The target was a four helix bundle protein from Bacteroidota.

Target sequence: MEERSVIKSFRDLEVYQFSFEAAMQIFQMTRNFPKDEMYSLTSQIVRSSRSVPANISEGWAKRKFEGVFKQHLIHALGSCAETTTWLDFAQACEYLENESFEKNRENYKRIGMMLNKLHKRWQSF

Starting binder sequence: SSLKHLLKSEKYANKAQELEDIADAYGVDTPEGRYYYEKAWSAIEKAALAIVVFIYSVPDNASKATLKLLERVQAQIKKSIKRLEKILD

Folding the sequences together gives this model.
């Protein structure tokens, strides 16, 4: 028996949609990384980038407990910061063209801003 | 620009209240009342989606008037949801 919900799915949240798309861009970007990084930098950035939408969806499922939802938004923020750290390493190791680096950095800056605003302004309903 | 989403949310929240009032006039246990309560629920769904879009874009230095309106609209949405959930099961 499902309860009614005014927002039917976490998939209707723009922050989820954009963070999912950003993680897919990270995945595509890492296809050009050296195979030596397969179980290090590549695995770390793919994991952290995917953790962002994963935390959003998990928090959404628990949203009637506003504090729990906001805690997952904090975890997603942490994963944004982690992903930017891995981008910095990829840039320093010269695995990325400047354009790809800047695009992905801007994506995670935007996601972080969206998550901060939800954390600050969200009231559960 | 971002203010348009807040105003859209307010418009839909007000629409939901109007539909609730129409439904109340028919009565909670009538087919006509149920129809209008369902339409109110649909309006509040649109209000909820619009308010989330606005929240993403609120600048840190937003005016006190804007933030007060945001709080009022969220409270209005919450009140309608609470009431309609009870009516609609």
């Amino acid at each position: 028996m499902e309860e009614r919900s005014v927002i039917k799915s976490f998939r209707d949240l723009e922050v989820y949609q954009f963070s999912f798309e950003a993680a897919m861009q990270i995945f595509q970007m890492t296809r050009n990384f050296p195979k030596d990084e397969m179980y290090s930098l590549t695995s770390q950035i793919v994991r952290s980038s995917r953790s962002v939408p994963a935390n959003i969806s998990e928090g959404w499922a628990k949203r009637k407990f506003e504090g729990v939802f906001k805690q997952h938004l904090i975890h997603a923020l942490g994963s944004c910061a982690e992903t930017t750290t891995w981008l910095d390493f990829a840039q320093a190791c010269e695995y990325l063209e400047n354009e790809s680096f800047e695009k992905n950095r801007e994506n995670y800056k935007r996601i972080g801003m969206m998550l901060n605003k939800l954390h600050k302004r969200w009231q559960s309903f | 620009s971002s203010l348009k989403h807040l105003l859209k949310s307010e418009k839909y929240a007000n629409k939901a209240q109007e539909l609730e009032d129409i439904a109340d006039a028919y009565g909670v246990d009538t087919p006509e009342g149920r129809y209008y309560y369902e339409k109110a629920w649909s309006a509040i769904e649109k209000a909820a989606l619009a308010i989330v879009v606005f929240i993403y874009s609120v600048p840190d230095n937003a005016s006190k008037a804007t933030l007060k309106l945001l709080e009022r609209v969220q409270a209005q949405i919450k009140k309608s949801i609470k009431r309609l959930e009870k009516i609609l099961d």

All structures were computed, and each substitution's effect was inferred from the predicted interface rather than measured.

## Variant 1: E45M

In the starting design, the first baseline, Glu45 of binder helix 2 rested against target Val6 and formed a salt bridge with target Lys8. Methionine here reduced predicted binding and was not kept. The variant could not be placed reliably on the target, perhaps because a neutral side chain cannot pair with the lysine's charge.

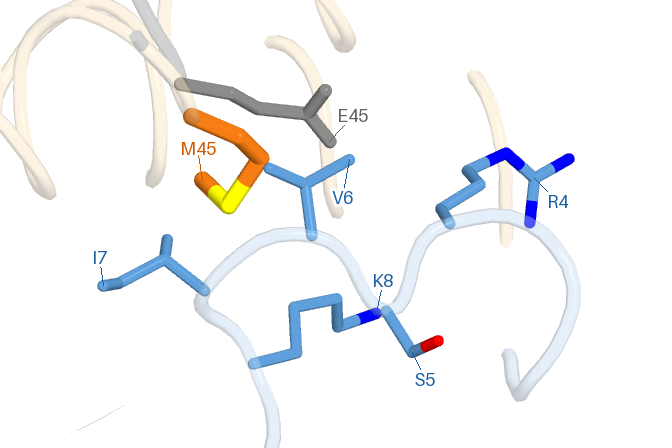
E45M, with the old side chain in gray, the new one in orange, and target Arg4, Ser5, Val6, Ile7 and Lys8 in blue. In every panel, a dashed line is a polar contact in that particular model; the text follows the consensus of the predictions, so the two can differ.

## Variant 2: I44Y

Binder Ile44, also in helix 2, only grazed target Val6. The tyrosine variant was expected to be a weaker binder, so isoleucine stayed. Its position on the target was uncertain; a large aromatic ring may fit poorly at this edge of the interface.

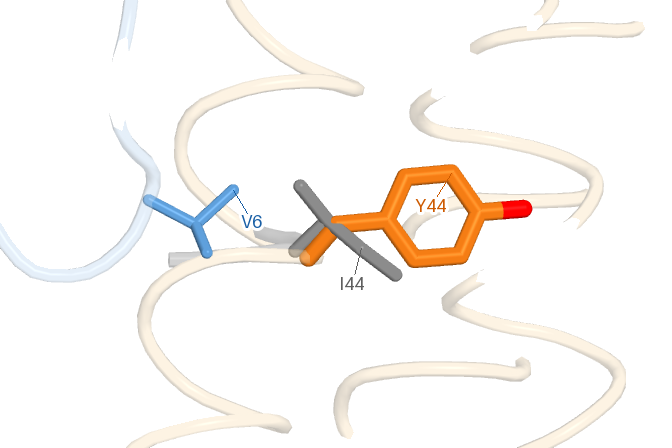
I44Y, superimposed on the baseline's pose, beside target Val6.

## Variant 3: V53R

Arginine replaced Val53, a helix 2 residue of the binder that scarcely reached target Glu14. Predicted binding improved, and the variant became the baseline. Arg53 lay against Glu14 and formed a salt bridge with it, suggesting that a long, positive side chain suited this acidic neighbor. Elsewhere, binder Gln74 exchanged a hydrogen bond to the backbone of target Gln123 for one to its side chain, and binder Leu70 eased away from target Arg121.

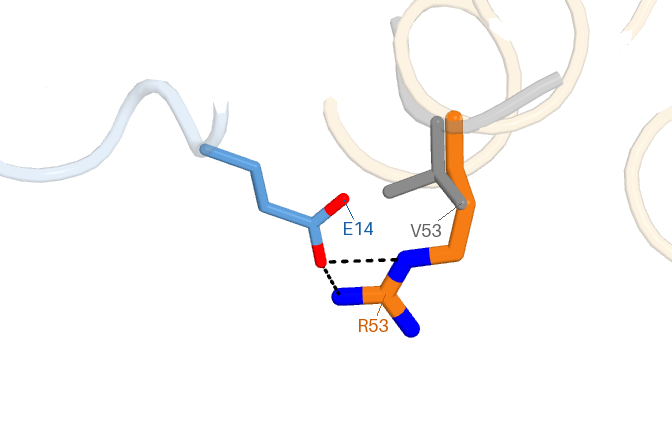
V53R beside target Glu14.

## Variant 4: L70F

Leu70, in binder helix 3, now only brushed target Arg121. Substitution with phenylalanine was predicted to be advantageous and was carried forward. Phe70 settled against Arg121, probably because a broad aromatic ring offers more surface to arginine's long chain and flat charged group. Binder Ile44 also gained contact with target Val6, while binder Gln74 lost its hydrogen bond to the Arg121 backbone.

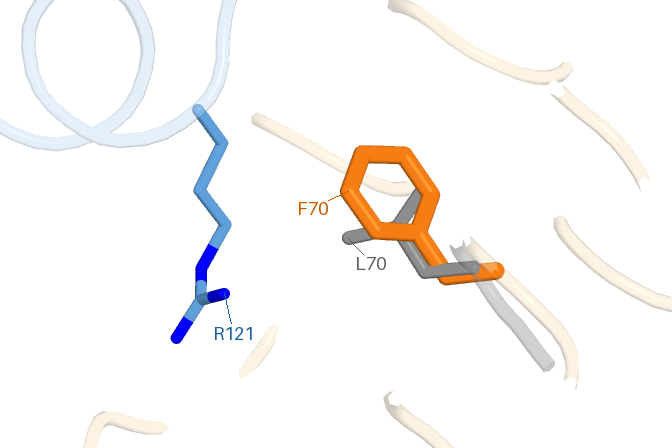
L70F beside target Arg121.

## Variant 5: L88W

Near the end of helix 3, binder Leu88 leaned on target Arg4. With tryptophan in its place, predicted binding was reduced, and the baseline stood. Trp88 touched the same arginine, so the contacts did not explain the loss.

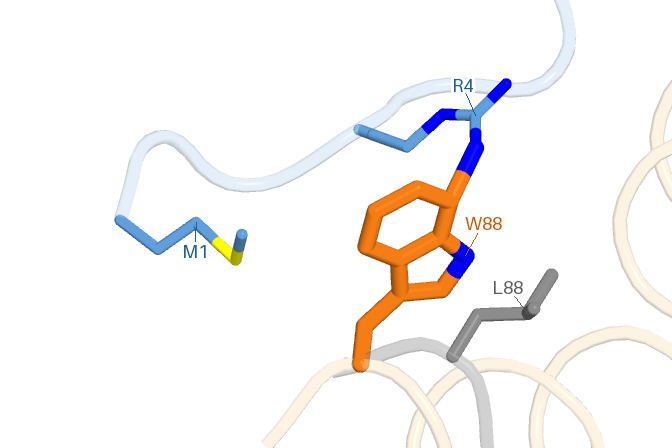
L88W with target Met1 and Arg4.

## Variant 6: L67E

Binder Leu67, in helix 3, made only glancing contact with target Arg121. Glutamate was predicted to be tolerated, without a gain, and was not adopted. Glu67 did form a salt bridge with Arg121. Such pairs often contribute little at a protein surface, where water competes for both charges, and that may have applied here.

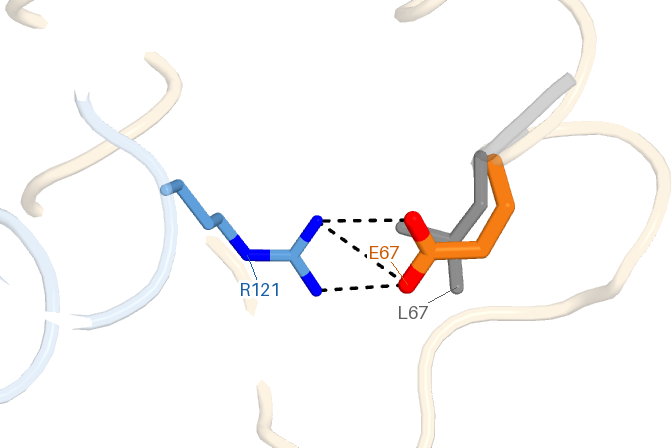
L67E beside target Arg121.

## Variant 7: I55A+Y56E+I81V

In binder helix 2, Ile55 lay against target Lys117, Leu118 and Arg121. Its neighbor Tyr56 covered target Glu14, Val15, Met114 and Leu118 and hydrogen-bonded to the backbone of the first two. In helix 3, binder Ile81 met target Val6 and Phe125. With all three replaced, the variant was expected to be a weaker binder and was set aside.

Ala55 hardly reached its partners, and Val81 lost Phe125. Glu56 kept the backbone hydrogen bonds but gave up packing against Val15 and Met114 and brought a negative charge close to Glu14. Lost nonpolar contact and repulsion probably outweighed new contacts made by binder Val52 and Arg53, although no single substitution could be blamed.

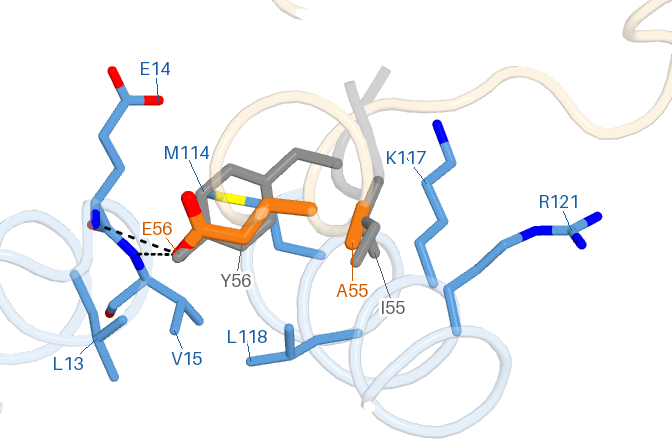
Y56E and I55A among target Glu14, Val15, Met114, Lys117, Leu118 and Arg121.

## Variant 8: L67P

Binder Leu67, still at the fringe of target Arg121, was next changed to proline. The substitution was predicted to be severely damaging and was dropped. No dependable binding arrangement emerged. Since glutamate had been tolerated here, the likely cause lay in the backbone: proline lacks the amide hydrogen needed for helical hydrogen bonding and may have distorted helix 3.

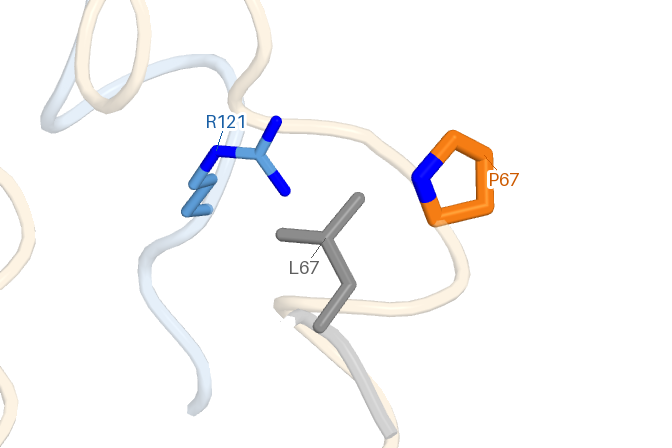
L67P, overlaid on the baseline's pose, near target Arg121.

## Variant 9: Y56K

Lysine replaced binder Tyr56, which bridged target Glu14 and Val15 on one side and Met114 and Leu118 on the other. Predicted binding fell sharply, and tyrosine was retained. The complex could not be modelled with confidence. Although lysine's charge complements Glu14, its slender chain was presumably a poor substitute for the ring's packing and the hydroxyl's hydrogen bonding.

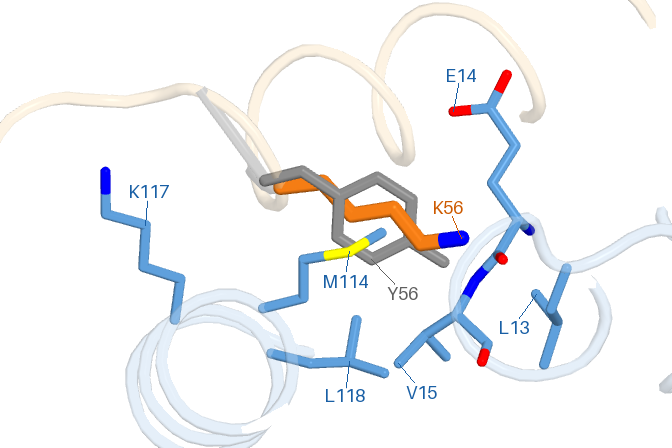
Y56K, superimposed on the baseline's pose, among target Glu14, Val15, Met114, Lys117 and Leu118.

## Variant 10: I44L+R53K+Q74F

Binder Ile44 contacted target Val6, binder Arg53 paired with target Glu14, and Gln74 in binder helix 3 rested on target Gln123. The triple variant was expected to be a stronger binder and became the baseline.

Leu44 only skimmed Val6, Lys53 preserved the salt bridge, and Phe74 reached both Gln123 and target Phe125. Packing around Phe125 shifted, with binder Lys78 gaining contact as binder Ile51 and Ile77 lost it. The new aromatic contact offered one possible explanation, but this variant alone could not assign the credit.

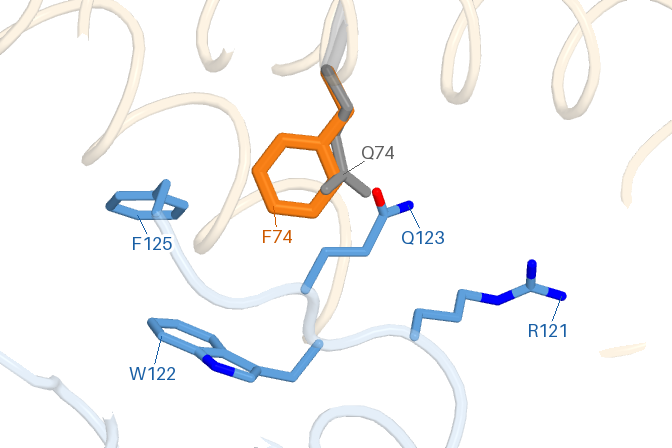
Q74F with target Arg121, Trp122, Gln123 and Phe125.

## Variant 11: E20M+Y56E+F74W

Glu20, in binder helix 1, had no consistent target contact. Binder Tyr56 still occupied the patch formed by target Glu14, Val15, Met114 and Leu118, and binder Phe74 lay across target Gln123 and Phe125. Together the substitutions greatly reduced predicted binding, and none was kept.

Met20 found no steady partner, while Trp74 added contact with target Trp122. Glu56 made backbone hydrogen bonds but packed only against the like-charged Glu14, and binder Ile55 lost target Lys117. Uncovering the nonpolar patch was a plausible cause, although the other two substitutions may have contributed.

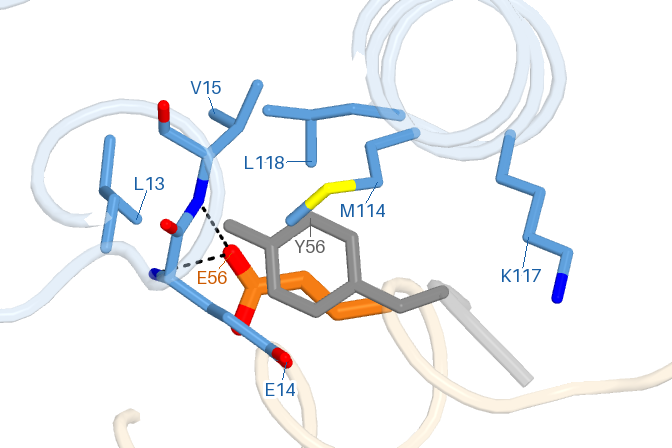
Y56E with target Leu13, Glu14, Val15, Met114, Lys117 and Leu118.

## Variant 12: E85W

Binder Glu85, in helix 3, lay just within reach of target Arg4. The tryptophan variant was expected to be a much weaker binder, leaving the baseline as it was. Its placement was too uncertain to read contacts from, but the bulky, rigid ring may have been hard to accommodate beside the target's polar N-terminal segment.

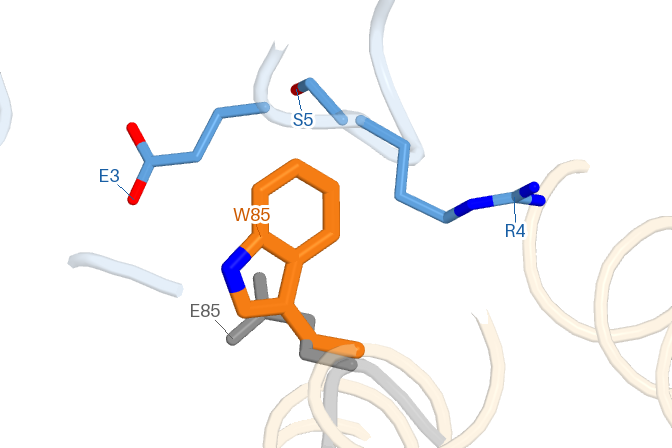
E85W, overlaid on the baseline's pose, near target Glu3, Arg4 and Ser5.

## Variant 13: F74Q

Binder Phe74, in contact with target Gln123 and Phe125, was returned to glutamine. Predicted binding was essentially unchanged, and the baseline kept phenylalanine. Gln74 touched only Gln123, but binder Ile77 regained Phe125 and binder Val58 regained target Arg121, possibly compensating. The ring at position 74 was therefore unlikely to account by itself for the gain in variant 10.

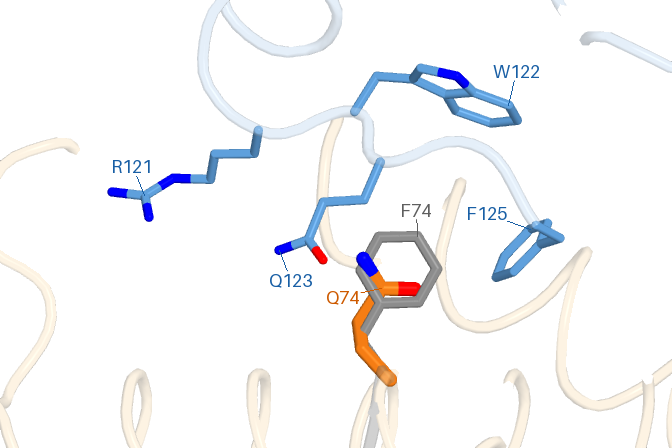
F74Q with target Arg121, Trp122, Gln123 and Phe125.

## Variant 14: E85R

Binder Glu85, with its marginal contact to target Arg4, was now replaced by arginine. This substitution was predicted to be advantageous and entered the baseline. Arg85 lay along target Glu3, formed a salt bridge with it, and hydrogen-bonded to the backbones of target Arg4 and Phe125, linking both ends of the target chain. Arginine and tryptophan are both large, so their opposite outcomes probably reflected arginine's flexibility, charge and multiple hydrogen-bond donors.

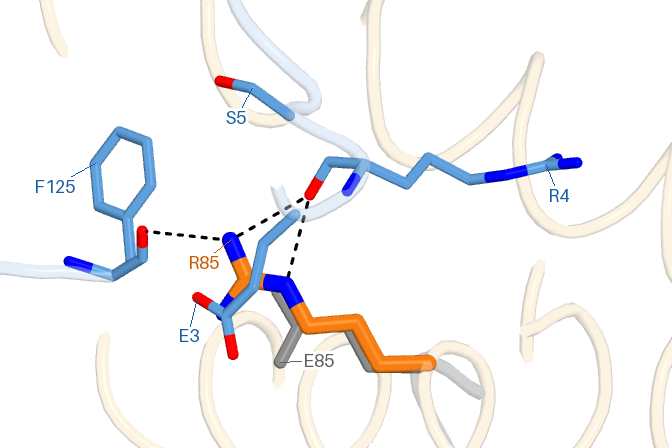
E85R with target Glu3, Arg4, Ser5 and Phe125.

## Variant 15: Y12L

Tyr12, in binder helix 1, made no lasting contact with the target. Leucine left predicted binding about the same and was not carried forward. Leu12 likewise had no regular partner, as expected for a position outside the interface.

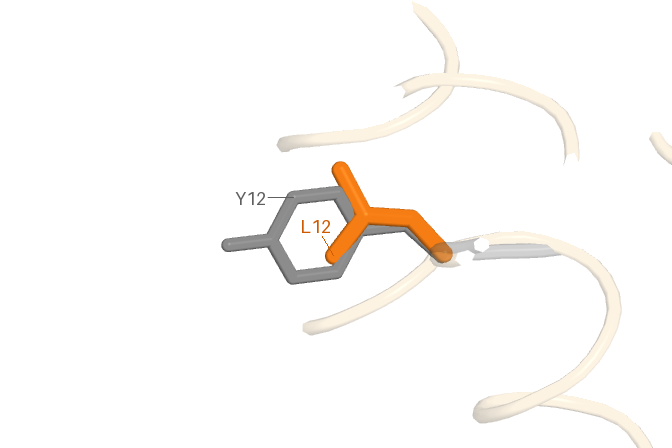
Y12L, with no target residue close enough to be drawn.

## Variant 16: F74Q

Glutamine again replaced binder Phe74, which still touched target Gln123 and Phe125, this time with Arg85 present in the binder. The substitution was predicted to be tolerated, and the baseline did not change. Gln74 rested on Gln123 and hydrogen-bonded to it, while binder Ile77 took over from Lys78 against target Phe125. A polar contact and nearby repacking apparently served about as well as the ring.

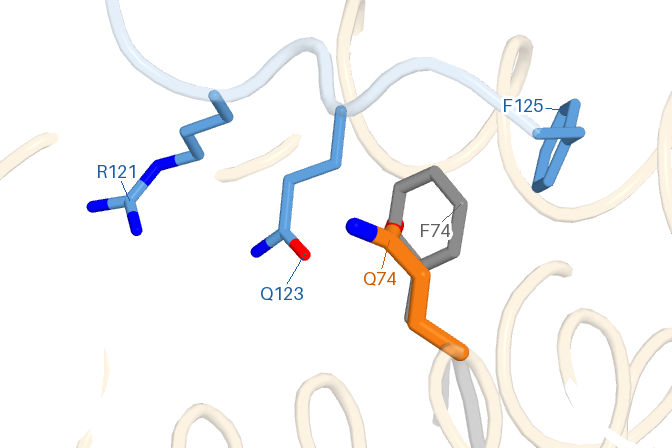
F74Q with target Arg121, Gln123 and Phe125.

## Variant 17: Y26K+Y56E+I81V

Tyr26, in binder helix 1, had no stable target contact. Binder Tyr56 covered target Glu14, Val15, Met114 and Leu118, and binder Ile81 touched target Val6 and Phe125. Predicted binding was roughly unchanged by the three substitutions, which were not adopted.

Lys26 found no steady partner, and Val81 lost Phe125. Glu56 again sat near the like-charged Glu14 and made backbone hydrogen bonds, but unlike in variants 7 and 11 it kept both Met114 and Leu118, which may have softened the change. Binder Leu49 and Val52 gained packing, whereas the Lys53 salt bridge and contacts from binder Ile55 and Glu71 were lost. These mixed changes did not fully explain the neutral result.

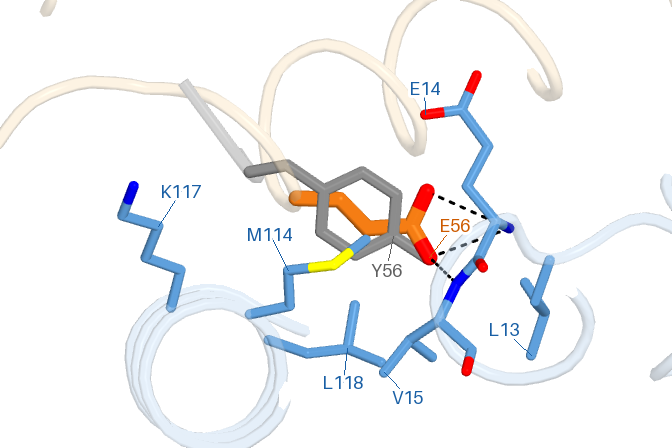
Y56E among target Leu13, Glu14, Val15, Met114, Lys117 and Leu118.

## Variant 18: V58R+F70G+I81F

Val58, in the binder loop after helix 2, hydrogen-bonded through its backbone to target Lys117 and, like binder Phe70, lay against target Arg121. Binder Ile81 contacted target Val6 and Phe125. Replacing all three was predicted to be highly damaging, and the baseline was retained. No trustworthy complex was obtained. Glycine removed a useful ring and may have loosened helix 3, while the larger residues at 58 and 81 may have crowded the interface; their effects could not be separated.

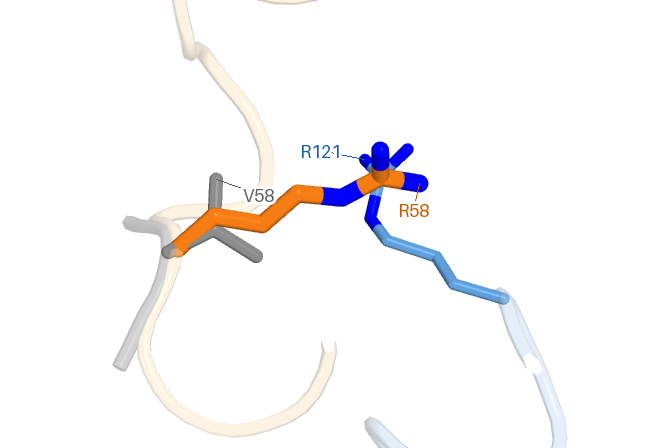
V58R, superimposed on the baseline's pose, near target Arg121.

## The resulting design

The best design overall was variant 14, which differed from the start by I44L+V53K+L70F+Q74F+E85R and was expected to be a much stronger binder.

Final binder sequence: SSLKHLLKSEKYANKAQELEDIADAYGVDTPEGRYYYEKAWSALEKAALAIVKFIYSVPDNASKATLKLFERVFAQIKKSIKRLRKILD

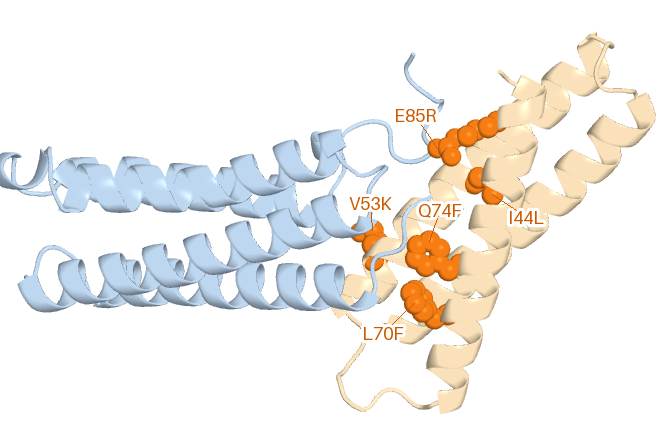
The whole final complex, with the target in pale blue, the binder in pale orange, and side chains that differ from the start as orange spheres.

The predictions favored a nonpolar center on binder helices 2 and 3, bordered by complementary charges. Binder Trp41, Ala48, Leu49 and Ile81 together covered target Val6, Ile7 and Phe125, while binder Ile55 and Tyr56 covered the patch around target Leu118. Tyrosine was the safest choice at binder position 56, and phenylalanine was preferred to leucine at 70, against target Arg121. At the border, the favored binder residues were long, positive side chains at 53 and 85, facing target Glu14 and Glu3. Glutamate was preferred to methionine at 45, although its salt bridge was absent from the final model. Position 74 accepted glutamine or phenylalanine, and an added salt bridge at 67 brought no predicted benefit.

The predictions disfavored proline at binder position 67, bulky aromatic rings at 44, 85 and 88, and lysine at 56. Glutamate at 56 was risky, tolerated in one combination but present in two that reduced predicted binding.